# Side-chain preferences of a nanobody against a YokE-like PH domain

The target was the YokE-like PH domain-containing protein from Kurthia.

Target sequence: MNNIKQAVSLLQPHLNSGERIQKSILGMYQQLTAVNSTPKKGILCATNERLCFFSNDMEQPVTSFDYYKLEAVDLTEDQTIILTLTCNGETSIMSFIEEGDAADFNHFVLDRMEIKS

Starting nanobody, numbered sequentially along the chain: QVQLVESGGGSVQPGESLRLSCQASGRISDLLIVAWYRQAPGKQRELVARILAGGGTVYGDSAWGRFTISRDNTRNTVYLQMTSLNVEDTAVYYCNGIDLPLVLAGENANYWGRGTQVTVSS

In silico complex, binder last:
């Protein structure tokens, strides 16, 4: 998986009917609450229905985050770009962003969280 | 390696306020997450509040509306401002930190302080 265009093509079969990708970032994903979580390369997408992470390196290639279950999303640009999200009590990060606009993504998701609150 | 030291605990009466401090030996800005947990005698440890490096916060059910977590990078400190304290808030309060460089390296990044006692009694 080398770019967003390729990753979106592979993600399409996993989207619901009428679900559209509105923002995407490509990078390394890891779940911080898991003891043995290995970083996975993939795309984090904001759709009209949810956030989802896709990687073709996983047995379950799509991880979903309902907007109404998001507790926090946060962007750190100090030393390196880290997008952090907390959903349903669990915290995950996207790091080493290779493609996509992390600040725009973060802003979009925050707006969706305010609409749902 | 990171060391976390809590301070500001003590004994207060119901309705009073306290501010807890958590100071890091390294740079607090290297901590992706700083959190306060508490444990009352005979109970499980529970989340009180969490602050992310970019300023996002999450509050546990027992803290919502009464407690505020904040970060001051220039003082290298995370604070927990507690108001409207009641007897159920009596516990040892622990600072917890997640070190970003170690997370990125895939290593154990979790650090805990030794705790500070808060006692609320009439």
């Amino acid at each position: 998986m080398n770019n967003i265009k390729q990753a979106v093509s592979l993600l399409q079969p996993h989207l619901n009917s009428g679900e559209r990708i509105q923002k995407s970032i490509l990078g390394m994903y890891q779940q911080l609450t898991a003891v043995n979580s290995t970083p996975k390369k993939g795309i984090l997408c904001a759709t009209n229905e949810r956030l989802c992470f896709f990687s073709n390196d996983m047995e379950q290639p799509v991880t979903s985050f309902d907007y109404y279950k998001l507790e926090a999303v946060d962007l750190t640009e100090d030393q390196t770009i880290i997008l952090t999200l907390t959903c349903n009590g669990e915290t995950s990060i996207m790091s080493f962003i290779e493609e996509g606009d992390a600040a725009d993504f973060n802003h979009f998701v925050l707006d969706r969280m305010e609409i749902k609150s | 390696q990171v060391q976390l030291v809590e301070s500001g605990g003590g004994s207060v009466q119901p309705g009073e306020s306290l501010r807890l401090s958590c100071q890091a030996s390294g740079r607090i800005s290297d901590l992706l997450i700083v959190a306060w947990y508490r444990q009352a005698p005979g109970k499980q440890r529970e989340l009180v509040a969490r602050i992310l490096a970019g300023g996002g916060t999450v509050y546990g059910d027992s803290a919502w509306g009464r407690f505020t977590i904040s970060r001051d990078n220039t003082r290298n400190t995370v604070y927990l401002q507690m108001t409207s304290l009641n007897v159920e808030d009596t516990a040892v309060y622990y600072c917890n930190g997640i070190d970003l460089p170690l997370v990125l390296a895939g290593e154990n990044a979790n650090y805990w302080g030794r705790g500070t006692q808060v006692t609320v009694s009439s």

All structures and binding effects described here were predicted by computation, and none was measured in a laboratory.

## The CDR3 and CDR1 loops

The first step, p.Leu100Tyr in CDR3, was predicted to bind worse than the starting design and was not kept. Leucine had rested against target Ile82, whereas the tyrosine variant could not be placed reliably. A larger ring with a polar hydroxyl may have suited this aliphatic contact less well.

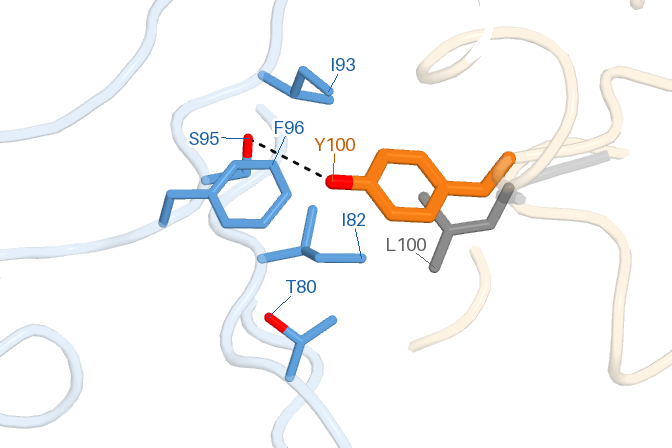
Edit p.Leu100Tyr near target Ile82, Ile93 and Phe96, with the old side chain gray, the new one orange and target residues blue. Here and below, any dashes link polar atoms that lie close in one sampled model; a bond that most other predictions lack is treated as absent in the text.

In CDR1, p.Leu32Asp was computed to be strongly unfavorable and was discarded. Binder Leu32 had only grazed target Leu32, Ile82, Thr84 and Ile93, yet aspartate left no dependable binding mode. Placing a charge beside this largely nonpolar patch was probably costly.

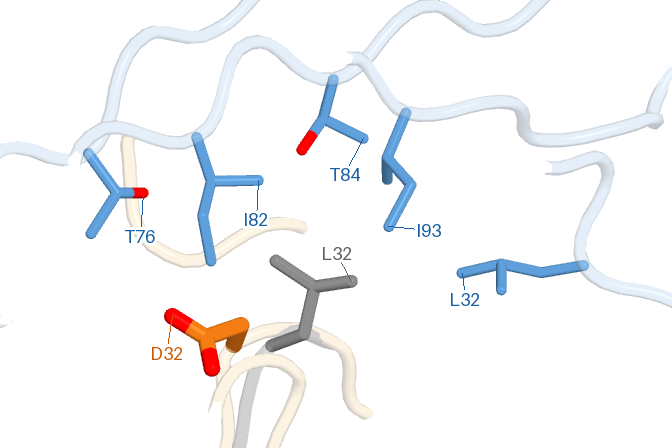
Binder edit p.Leu32Asp beside target Leu32, Ile82, Thr84 and Ile93.

Also in CDR1, p.Ser29Asn was predicted to bind better and gave the best design so far. Neither side chain held a lasting contact with the target. Elsewhere, binder Leu31, Ile98 and Leu104 gained packing against target Thr76, Leu32 and Ile82, respectively, while binder Ile33 left target Thr91. The effect appeared indirect, perhaps acting through loop shape.

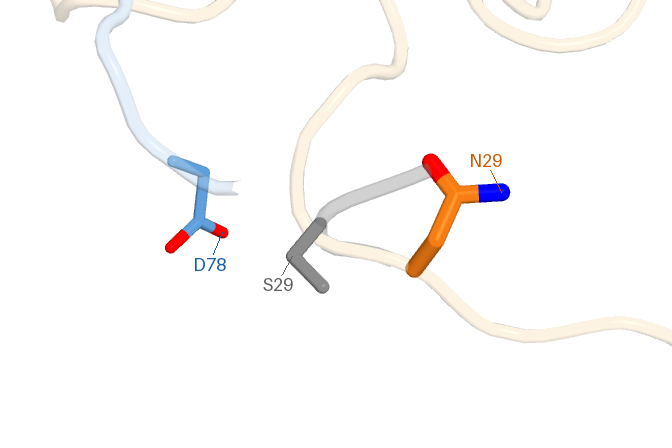
Edit p.Ser29Asn with target Asp78.

## CDR2 and the strand around target Asp74

Combining p.Leu31Ser in CDR1 with p.Ala53Lys in CDR2 was predicted to destabilize the complex, and both were dropped. Lys53 reached further than alanine, meeting target Thr76 and forming a salt bridge with target Asp78. However, Ser31 gave up leucine's contact with Thr76, and binder Gly55 and Gly56 lost their backbone hydrogen bonds to target Asp74. These losses may have outweighed the new ion pair.

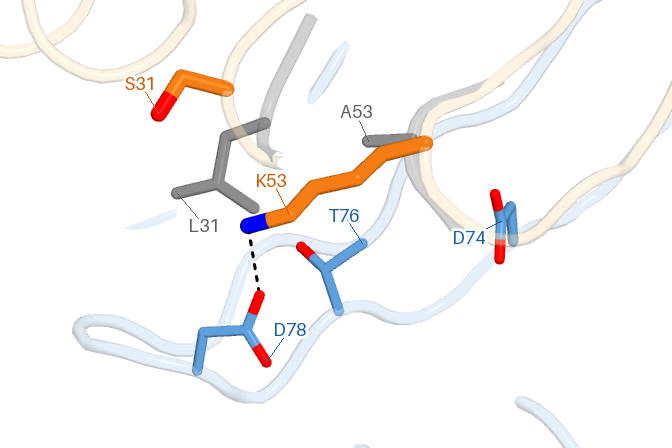
Edits p.Leu31Ser and p.Ala53Lys with target Asp74, Thr76 and Asp78.

With p.Gly54Glu in CDR2 and p.Leu104Ile in CDR3, the nanobody was far less likely to bind, by the model, and neither edit was retained. The Gly54 backbone had bonded to target Asp74, and Leu104 had lain against target Ile82 and Phe96. The variant had no trustworthy placement. Repulsion between glutamate and Asp74 was plausible, but could not be separated from the altered branching at position 104.

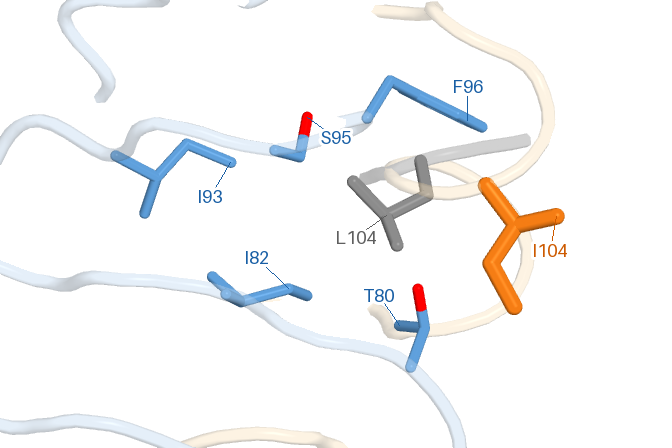
Edit p.Leu104Ile near target Ile82, Ser95 and Phe96.

The CDR2 edit p.Arg50His was predicted to bind much worse and was set aside. Arginine had merely brushed target Thr91, and so slight a contact did not explain why the complex became uncertain with histidine.

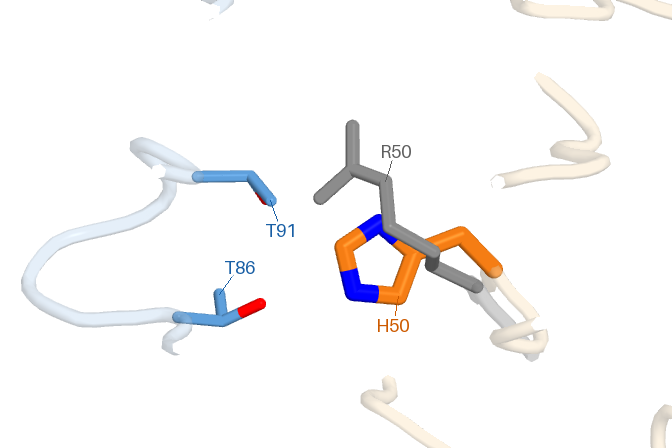
Edit p.Arg50His with target Thr86 and Thr91.

Nearby, p.Leu52Tyr was computed to be favorable and joined Asn29 in the best design so far. Tyrosine preserved leucine's packing against target Asp74 and Thr84, extended it to target Ala72 and hydrogen-bonded to target Thr86. A flat ring with a polar tip seemed well matched to these short strand side chains. Binder Val103 also regained a backbone hydrogen bond to target Gln30, although binder Leu31 lost target Thr76, and binder Val58 lost its packing against target Glu71 and Thr86.

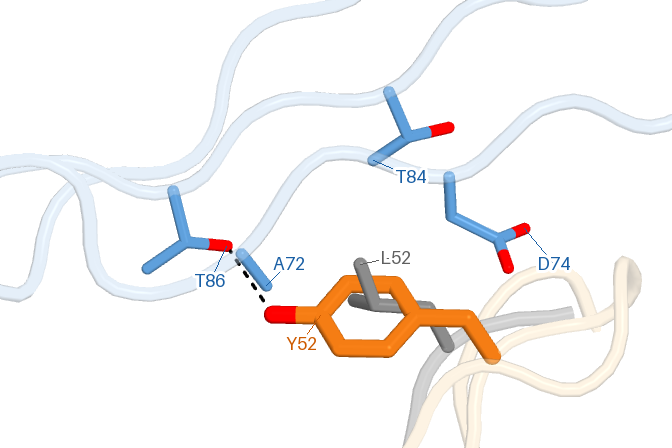
Edit p.Leu52Tyr with target Ala72, Asp74, Thr84 and Thr86.

On this background, p.Arg50Gln was predicted to destabilize the complex severely, so arginine stayed. It had only skimmed target Thr86, but glutamine yielded no reliable arrangement. Arginine's charge or length may have supported the loop or complemented the acidic target strand, though the contacts established neither.

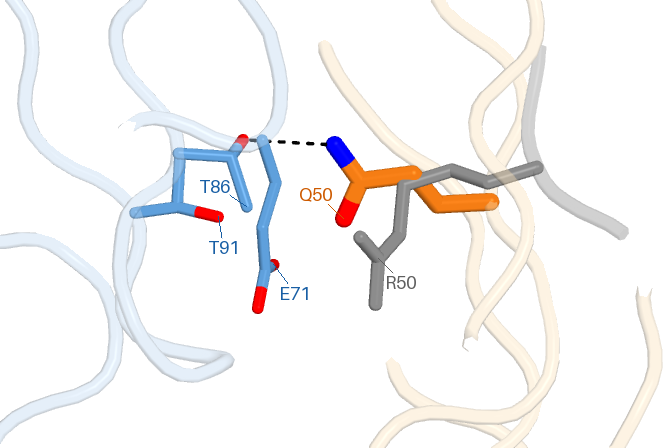
Edit p.Arg50Gln near target Glu71, Thr86 and Thr91.

## The CDR3 edge and the CDR2 turn

The CDR3 edit p.Glu107Asp was computed to be roughly neutral and was not adopted. Glutamate's marginal contact with target Asn36 disappeared with the shorter acid, suggesting that it had contributed little.

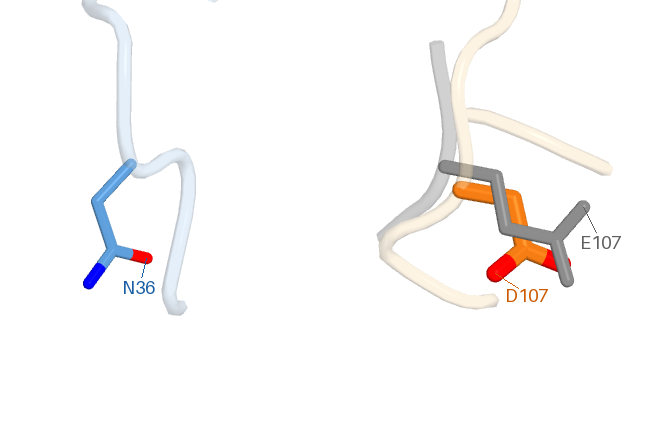
Edit p.Glu107Asp with target Asn36.

In CDR2, p.Gly56Trp made binding far less likely, by the model, and was rejected. Glycine had hydrogen-bonded through its backbone to target Asp74. Tryptophan instead lay against target Thr38 and Pro39, with the nanobody docked differently, perhaps because the original arrangement could not accommodate the indole.

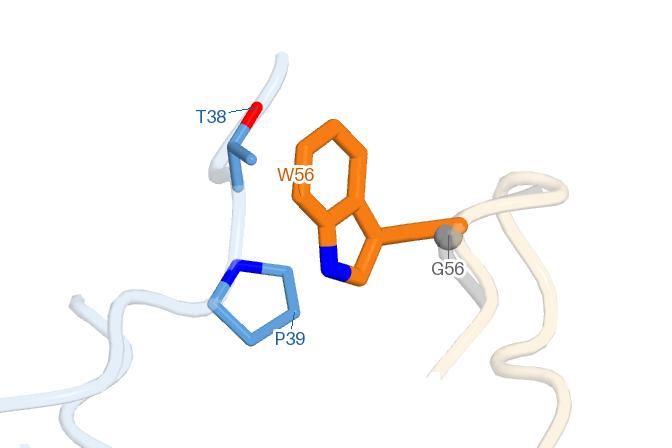
Edit p.Gly56Trp near target Thr38 and Pro39, with the old binder superimposed on the new pose.

Together, p.Tyr52Ser and p.Ala53Arg were computed to be highly unfavorable and were not carried forward. No convincing complex emerged. Serine was presumably too short to span target Ala72, Asp74, Thr84 and Thr86 as tyrosine had, while arginine added bulk where alanine had lightly met target Asp74 and Thr76. Either edit could have been responsible.

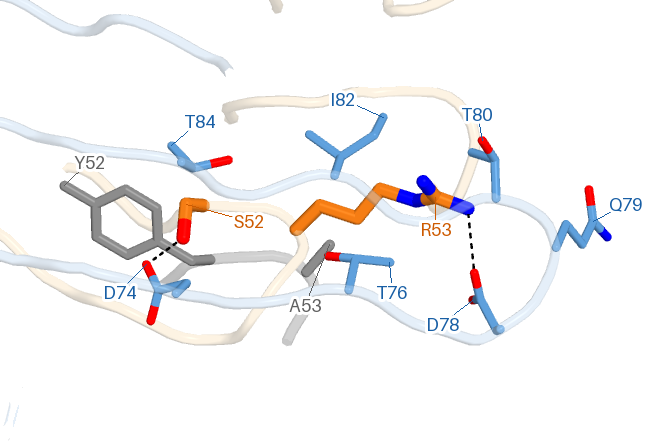
Edits p.Tyr52Ser and p.Ala53Arg with target Asp74, Thr76, Asp78 and Thr84.

The next step paired p.Tyr52Arg with p.Ala109Leu in CDR3 and was predicted to bind much worse, leaving the best design so far unchanged. The variant's position on the target was unresolved. Flexible arginine may have replaced tyrosine's ring packing poorly. Ala109 had made no consistent target contact, but an effect of leucine on CDR3 shape could not be excluded.

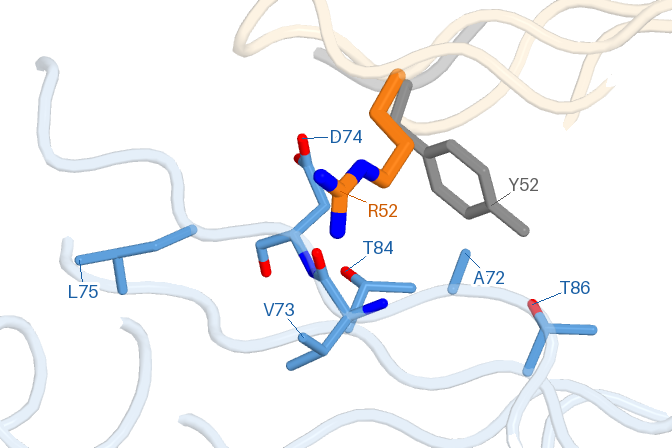
Edit p.Tyr52Arg overlaid on the earlier pose, with target Ala72, Asp74, Thr84 and Thr86.

The reversion p.Tyr52Leu, made with p.Val103Ile in CDR3, was predicted to destabilize the complex greatly, and both were discarded. Leucine kept target Asp74 and Thr84 but lost Ala72 and the bond to Thr86. Ile103 kept target Leu32 but lost valine's packing against target Ile93 and its backbone bond to target Gln30. Renewed contact between binder Val58 and target Glu71 apparently did not compensate for losses in both loops.

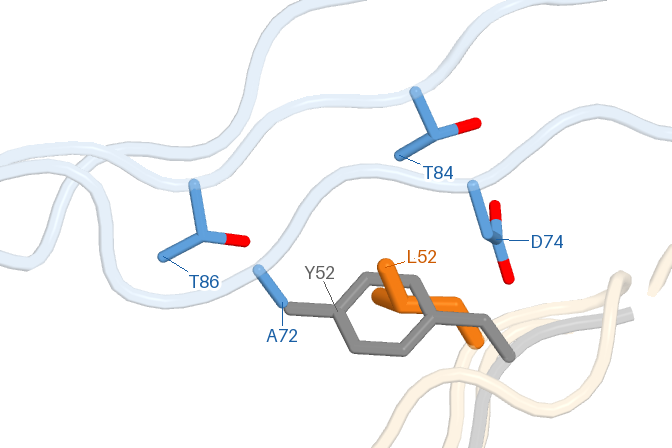
Edit p.Tyr52Leu with target Ala72, Asp74, Thr84 and Thr86.

By the model, p.Ala53Pro was less likely to bind, and it was not retained. Proline sat more closely against target Thr76 than alanine had, and binder Val58 and Leu104 gained target Glu71 and Ser95, respectively. Binder Val103, however, lost its bond to target Gln30. Proline's rigid backbone may have shifted how the loops met the target.

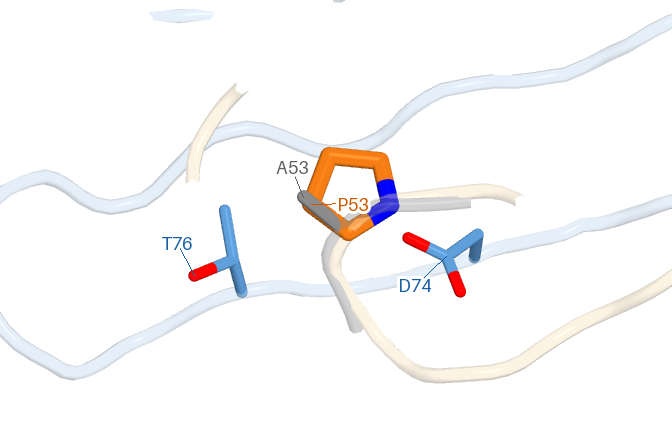
Edit p.Ala53Pro with target Asp74 and Thr76.

The pair p.Ala53Leu and p.Gly56Ser was predicted to stabilize the complex, and both entered the best design so far. Leu53 settled against target Thr76, which alanine had scarcely reached. Ser56 kept the backbone bond to target Asp74, added packing and another hydrogen bond there, and bonded to the backbone of target Val73. Its small hydroxyl side chain seemed suited to these polar groups, although neither edit was tested alone.

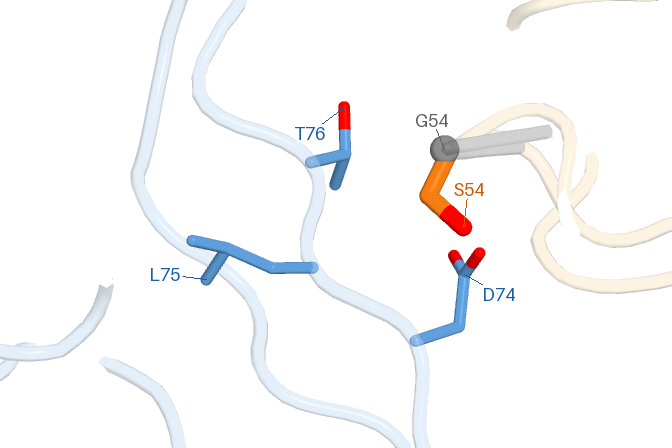
Edit p.Gly54Ser overlaid on the earlier pose, with target Asp74, Leu75 and Thr76.

One step had come between the proline edit and that pair: p.Gly54Ser with p.Ala109Val, computed to be strongly unfavorable against the design still carrying Ala53 and Gly56, and discarded. Gly54 had bonded through its backbone to target Asp74, Ala109 had lacked a lasting contact, and the variant could not be positioned reliably. The turn may need glycine's backbone freedom, but both substitutions at position 54 came with a second edit.

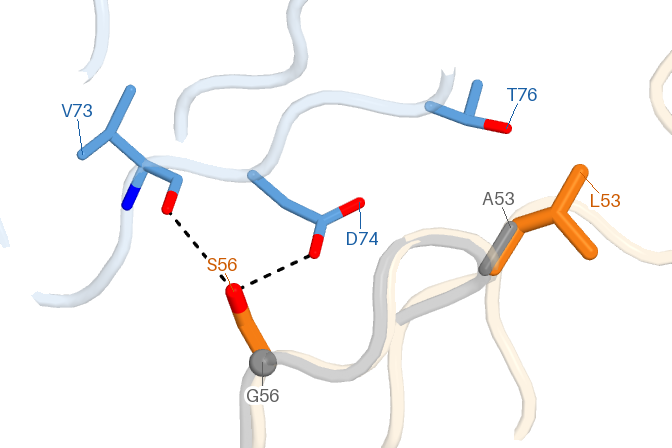
Edits p.Ala53Leu and p.Gly56Ser with target Val73, Asp74 and Thr76.

On the design carrying Leu53 and Ser56, the CDR2 edit p.Val58Asp was predicted to bind far worse and was dropped. Valine had lain just within reach of target Glu71 and Ala72. Aspartate gave no dependable complex, possibly because it repelled Glu71.

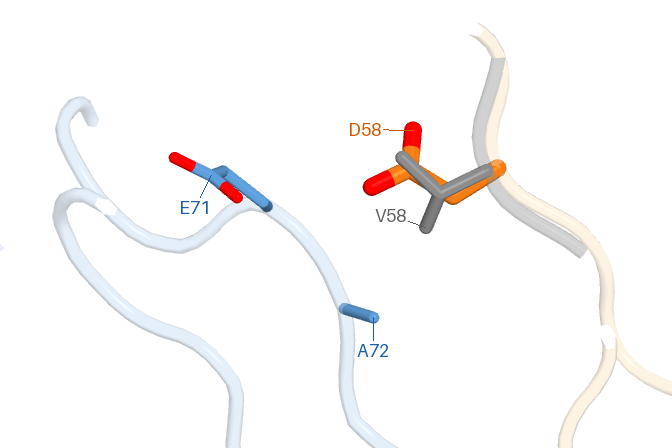
Edit p.Val58Asp overlaid on the earlier pose, with target Glu71 and Ala72.

## The interface as a whole

The best design overall carried p.Ser29Asn, p.Leu52Tyr, p.Ala53Leu and p.Gly56Ser, and was predicted to bind far better than the start, with a confidently modelled interface.

Its sequence: QVQLVESGGGSVQPGESLRLSCQASGRINDLLIVAWYRQAPGKQRELVARIYLGGSTVYGDSAWGRFTISRDNTRNTVYLQMTSLNVEDTAVYYCNGIDLPLVLAGENANYWGRGTQVTVSS

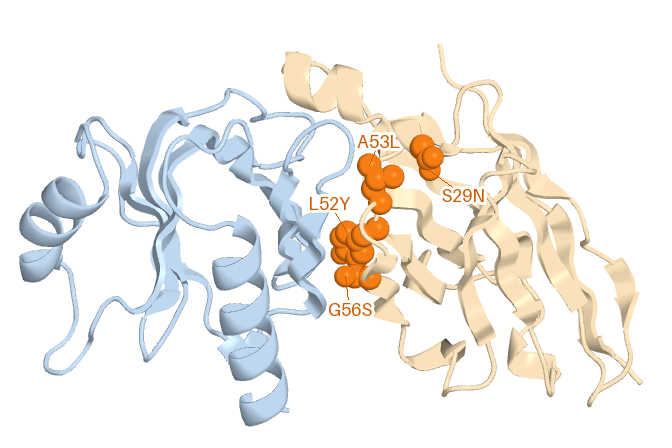
The whole complex, with the target pale blue, the binder pale orange and side chains differing from the start as orange spheres.

The predictions favored a CDR2 turn built around target Asp74, with backbone hydrogen bonds from binder Gly54, Gly55 and a small, polar Ser56. Beside it, they favored tyrosine at position 52, covering the strands and bonding to target Thr86, and leucine at 53 against target Thr76, at least alongside Ser56. In CDR3, aliphatic Leu100 and Leu104 met target Ile82, Val103 met target Leu32 and Ile93, and the backbones of Val103 and Gly106 bonded to target Gln30 and Ser37. Binder Asn29 and Arg50 were preferred despite little direct contact.

The predictions argued against acids at binder positions 32 and 58, large aromatics at 56 and 100, proline at 53 and, less certainly, replacing Gly54. Overall, they favored a binder that kept its hydrogen bonds to target Asp74 and added closely fitting contacts around them.